The target is an MmcB family DNA repair protein.

Target sequence: MKTDLTRQAEKCLWHYTNKMGVFGCFEVTIGWFGKERVDFMTYSTDNTIRCYEIKVTMADLKSSAKQTFLGDYNYLVVTNELWEKIQANPDLKWKYSNQGILIFSELRHNLGITSVKKAKKQNVTLGTRATVLESMVRSLNREVEKFYKVKPFWGLSEEAK

Starting minibinder sequence: HDEDMTEEDIRESMYENAILFTIVLLLRQGMLSREELRRILPLLRAMAKKTKDPNVRRMAEKLIRQVEAMLAS

Folding the sequences together gives this model.
């Protein structure tokens, strides 16, 4: 079950990234084996892939678990408090040296994000790009299926009236 | 106001964007016949009319123009 802070970060990310020609998906499972999951990922019509990882505790920042940074640009999405702790810790600064830093608002009615560090561009091979795009299609199909069960698009709206 | 979007509004936009993403990929790969292009126009027009998300509307309108241009050639 997601925390309220994690849900707030997700709302801020959607608001920040929802633009014409930018397609976002939460909790993208990478590849057929499903061992890696990206918290949020976007694809732009200019062929740019961006990956976002939400970190809300120091334990998340210090974890030795593999980070799924597969995009052309990759980001941490953190609170201001955690950003200050990263800046004060040389090991964490080095660990996240290539990722952009986005600070999300903890206020429920404020969906703002502040970019405080730019992401470095990463080379993404054609094979990885194909895998990521296939993974996004599969994950978006799962989200469409979930939404359709709650709010059927074509059949039940007509029948309900 | 974007700041007032409900969780349901966000999910609806994600649903619409999933459809648009699939169409963009199919168009980019040249995988749609002329007949299939004609069949997606009503879908795109309905989406542009019904959507509450201005970014979905603008993207759908762009795709409509692109498909119409492809059919005219």

Every structure and effect described here comes from a computer prediction, not from a measurement.

## Mutant E7D

What does shortening a glutamate in the binder's first helix, E7D, do?

Prediction: The mutant finishes about level with the starting design, which remains the parent, the best design so far. Neither is placed on the target with confidence, so contacts cannot be compared.

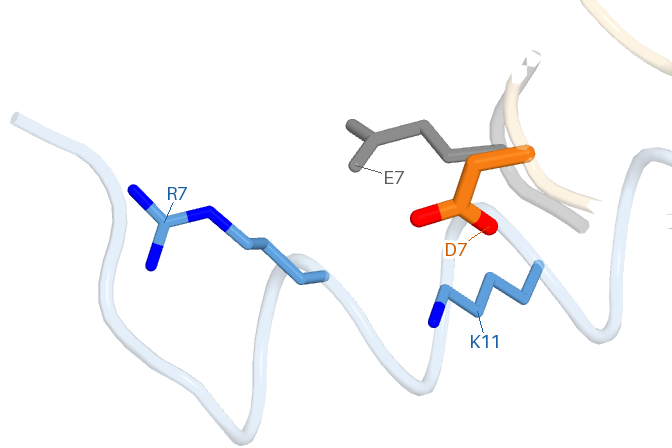
E7D, with the old side chain gray, the new one orange, and target Arg7 and Lys11 blue. The close-ups each come from a single predicted structure, whose polar contacts are dashed; the description keeps to bonds found in a majority of the models.

## Mutant M59Y

How does an aromatic ring fare in the third helix, with M59Y?

Prediction: It comes out behind and is dropped. With no reliable model of either complex, the cause is unclear.

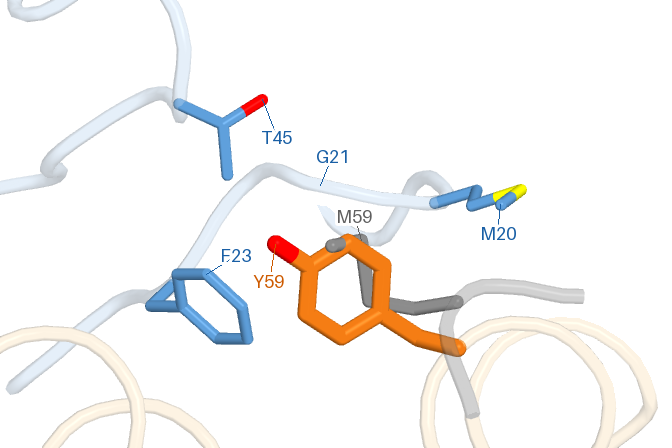
M59Y with target Met20, Gly21, Phe23 and Thr45.

## Mutant S13K

What if S13K adds a long, positive side chain to the first helix?

Prediction: Modelled binding is reduced, so the binder keeps Ser13. Its placement is still too uncertain to suggest why.

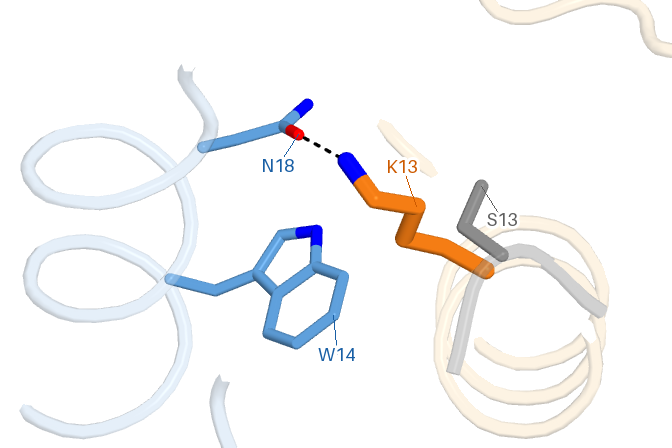
S13K with target Trp14 and Asn18.

## Mutant V24I

Does one extra carbon in the first helix, from V24I, matter?

Prediction: The mutant falls behind, and the parent stays. Again there are no dependable contacts to interpret.

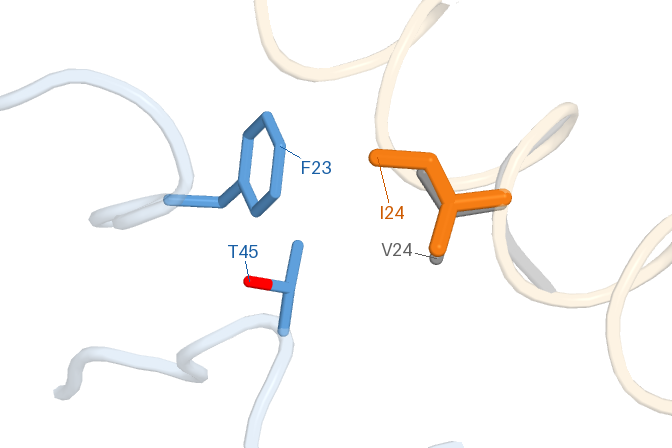
V24I with target Phe23 and Thr45.

## Mutant M5F

What happens when M5F puts a ring in the loop before the first helix?

Prediction: Computed binding is greatly improved, and this mutant becomes the parent. The binder now has a well-defined position, with its Phe5 against target Trp14. A rigid ring may suit the flat tryptophan better than flexible methionine does.

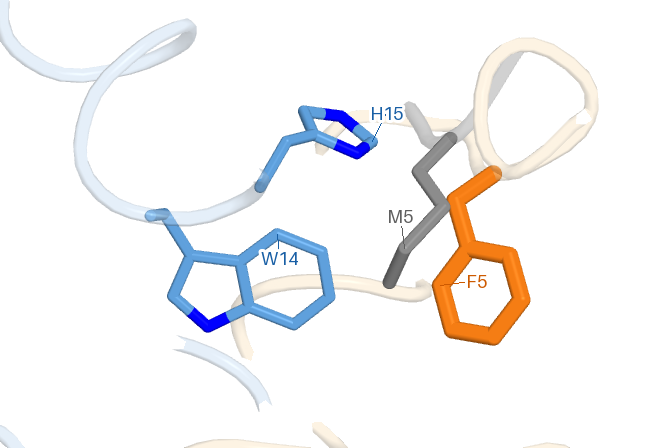
M5F with target Trp14 and His15.

## Mutant M14L

How does a branched side chain in the first helix, M14L, compare?

Prediction: It comes out ahead and is carried forward. Binder Leu14 keeps methionine's contacts with target Trp14 and Phe26 and adds Gly24, suggesting a snugger fit. Elsewhere, binder Glu7 gains a salt bridge to target Arg7.

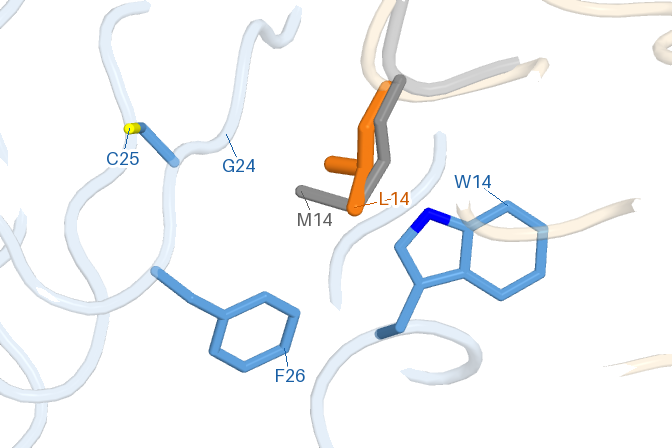
M14L with target Trp14, Gly24, Cys25 and Phe26.

## Mutant A46E

What does a negative charge from A46E do in the second helix?

Prediction: Expected binding is essentially unchanged, and the mutation is not kept. Neither side chain makes lasting contact with the target, which probably explains the indifference.

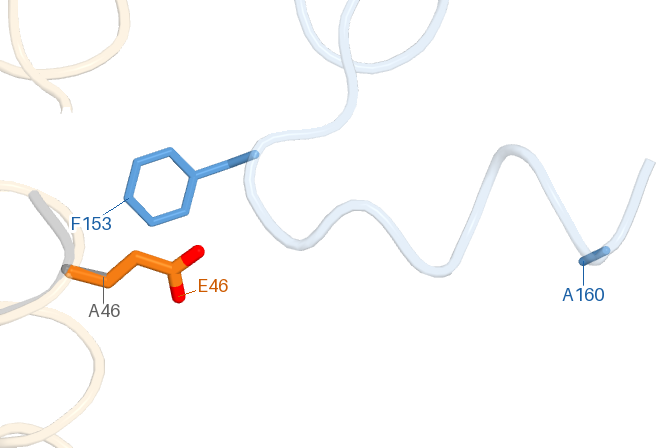
A46E with target Phe153 and Ala160.

## Mutant L14M with Y15I

What if L14M restores methionine in the first helix while Y15I replaces the neighbouring tyrosine?

Prediction: The pair lands far behind and is discarded. Binder Met14 loses target Gly24, while binder Ile15 touches target Glu143 and Val144 as well as tyrosine's partner, Phe147. Binder Glu7 and Arg28 lose their respective contacts with target Arg7 and Thr45. Undoing M14L probably explains part of the drop. Isoleucine, which branches close to the backbone, may add to it, but is not tested alone.

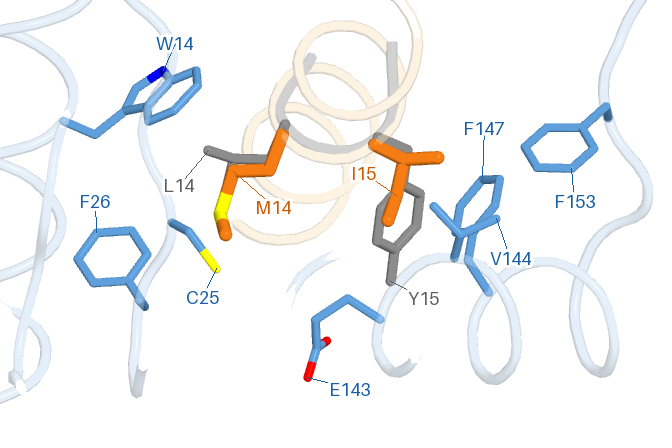
L14M and Y15I with target Trp14, Phe26, Glu143, Val144 and Phe147.

## Mutant E12R

What follows from reversing a charge in the first helix with E12R?

Prediction: The result is roughly a tie, so the parent stands. Binder Arg12 gives up glutamate's salt bridge to target Lys151, keeps target Phe147 and adds Phe153. Binder Arg11 also reaches target Phe147, while binder Glu7 loses its bridge to target Arg7. New packing may offset the lost charge pairs.

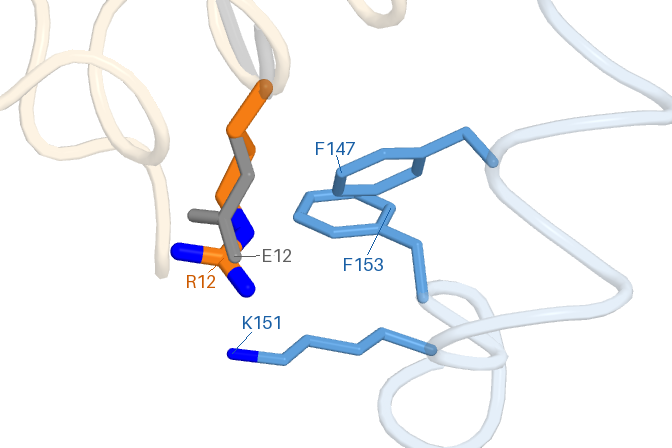
E12R with target Phe147, Lys151 and Phe153.

## Mutant D53N

How does D53N, which removes a charge in the loop before the third helix, perform?

Prediction: Modelled binding is improved, making this the new parent. Both aspartate and asparagine hydrogen-bond to target Asn18, but now binder Asn55 gains a hydrogen bond to it too. The neutral amide may help its neighbour settle into place.

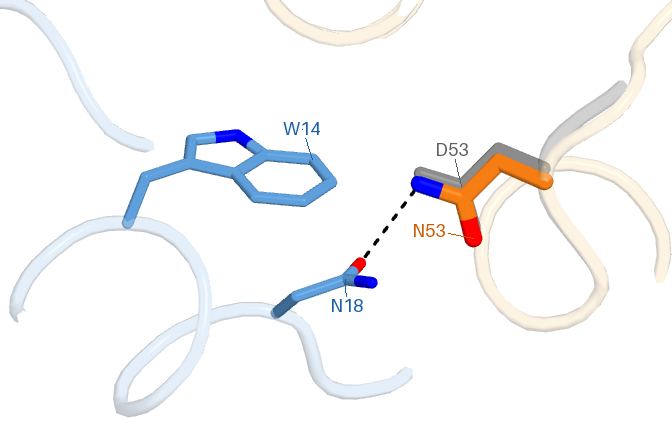
D53N with target Trp14 and Asn18.

## Mutant N55Y

What about trading an amide for a ring early in the third helix, with N55Y?

Prediction: This mutant comes out behind and is set aside. Tyrosine still lies against target Asn18, Lys19 and Met20, but lacks asparagine's hydrogen bonds to Asn18 and to the backbone of Asn18 and Met20. Binder Met59 also loses target Gly21. Bulk seems a poor substitute for these polar links.

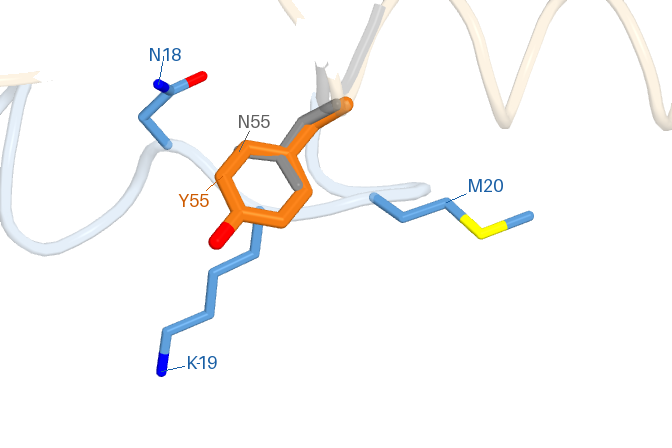
N55Y with target Asn18, Lys19 and Met20.

## Mutant T22F

What is the effect of T22F, a larger, nonpolar side chain in the first helix?

Prediction: It moves ahead of the parent and is kept. Threonine has no consistent partner, whereas binder Phe22 reaches Val137, Leu140 and Asn141 on a target helix. The ring probably covers a largely hydrophobic patch beyond threonine's reach.

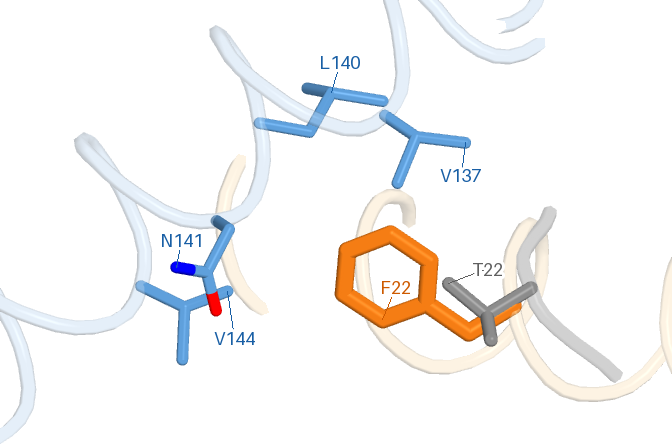
T22F with target Val137, Leu140, Asn141 and Val144.

## Mutant M59A

What happens when M59A trims a third-helix side chain to a methyl group?

Prediction: Computed binding is sharply reduced, and methionine stays. Binder Met59 rests against target Met20, Gly21, Phe23 and Thr45, while alanine only grazes Met20 and Gly21. Binder Arg28 and Lys62 lose packing on target Thr45 and Met20 respectively, and binder Asn55 loses a hydrogen bond to target Asn18. Since tyrosine also falls behind here, in the starting design, methionine's flexible shape may matter as well as its size.

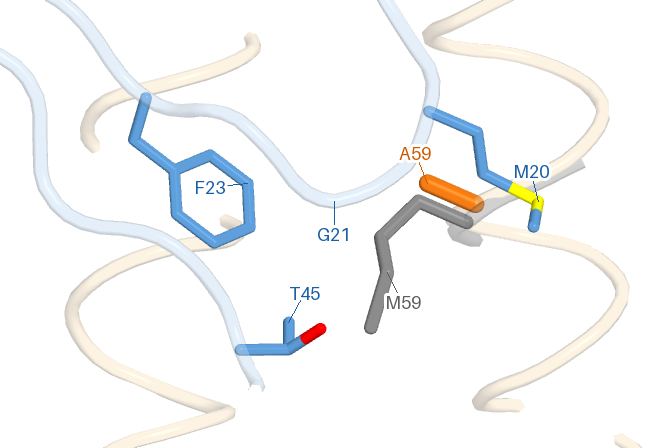
M59A with target Met20, Gly21, Phe23 and Thr45.

## Mutant Y15A with A18G

How does the binder respond when Y15A and A18G shrink two residues in its first helix?

Prediction: The double mutant comes out ahead and becomes the parent. Binder Ala15 keeps tyrosine's contacts with target Val144 and Phe147, loses Phe153 and Leu156, and gains Tyr148. Binder Ala18 sits against target Leu140, whereas glycine only brushes Leu140 and Val144. Binder Glu8 gains a salt bridge to target Lys151, and binder Arg11 and Leu14 pick up packing on target Phe147 and Gly24 respectively. Smaller residues may let the helix seat better, though neither mutation can be credited alone.

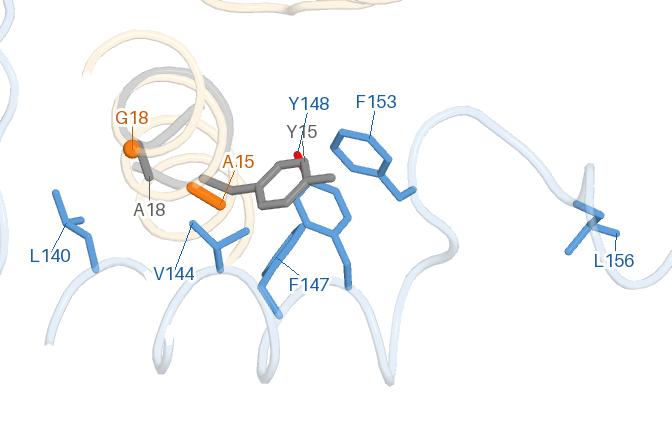
Y15A and A18G with target Leu140, Val144, Phe147, Tyr148, Phe153 and Leu156.

## Mutant D2E

Does lengthening an acidic side chain in the binder's opening loop, D2E, make a difference?

Prediction: Expected binding is about the same, and the parent is retained. Aspartate skims target His15, and glutamate skims His15 and Asn18, probably too lightly to matter.

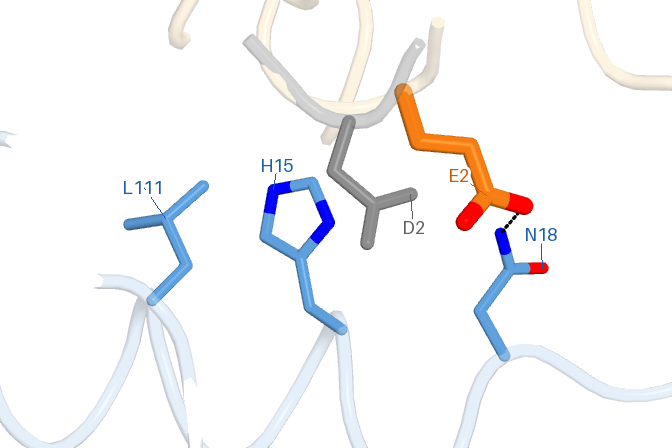
D2E with target His15, Asn18 and Leu111.

## Mutant L43Q

What if L43Q makes a second-helix position polar?

Prediction: The mutant draws about level and is not adopted. Binder Leu43 leans on target Trp154, while glutamine finds no stable partner, so that contact appears to contribute little.

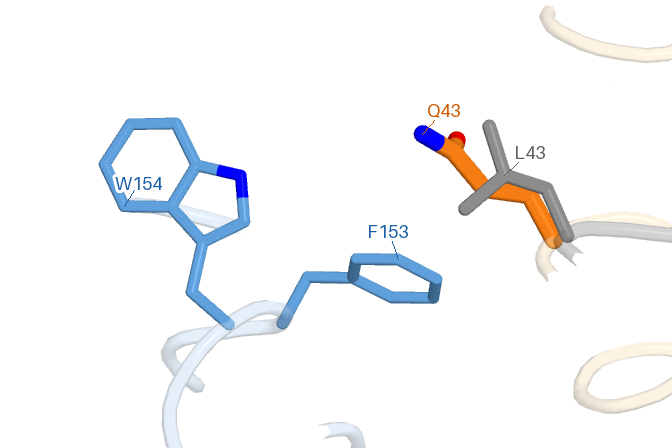
L43Q with target Phe153 and Trp154.

## Mutant D2T

How does a neutral hydroxyl in the opening loop, from D2T, fare?

Prediction: Modelled binding is effectively unchanged, leaving the parent in place. In place of aspartate's glancing contact, threonine hydrogen-bonds to target His15 and rests against target Trp14. The contacts do not explain why no gain follows.

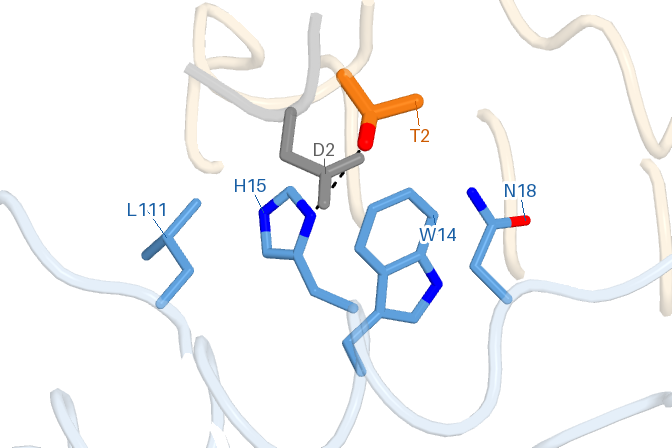
D2T with target Trp14, His15, Asn18 and Leu111.

## What does this target want from a binder?

The best design carries M5F, M14L, Y15A, A18G, T22F and D53N. It comes out far ahead of the start in the prediction, with a confidently modelled interface.

Final sequence: HDEDFTEEDIRESLAENGILFFIVLLLRQGMLSREELRRILPLLRAMAKKTKNPNVRRMAEKLIRQVEAMLAS

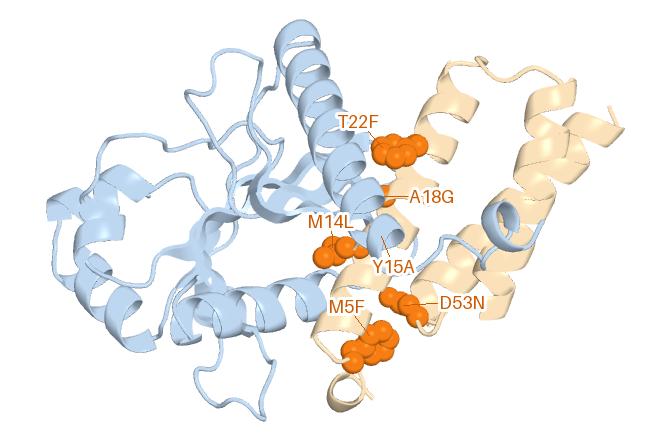
The final complex, with the target pale blue, the binder pale orange and the mutated side chains as orange spheres.

The predictions favor hydrophobic coverage by the binder's first helix and the loop before it. Around target Trp14, that means an aromatic ring at binder position 5 and leucine at 14. Along the target helix from Val137 to Tyr148, it means phenylalanine at binder position 22 and small residues at 15 and 18, taken as a pair. Binder Phe21 also meets a broad nonpolar patch including target Phe23 and Leu140, and binder Arg28 hydrogen-bonds to target Tyr43 and Asn47, though neither is tested by mutation.

Around target Asn18 to Phe23, the predictions favor hydrogen-bonding amides at binder positions 53 and 55, with methionine at 59. They argue against tyrosine at 55, alanine or tyrosine at 59, and methionine at 14 combined with isoleucine at 15. The mutations tried at binder positions 2, 7, 12, 43 and 46 make little predicted difference, even where they add contacts.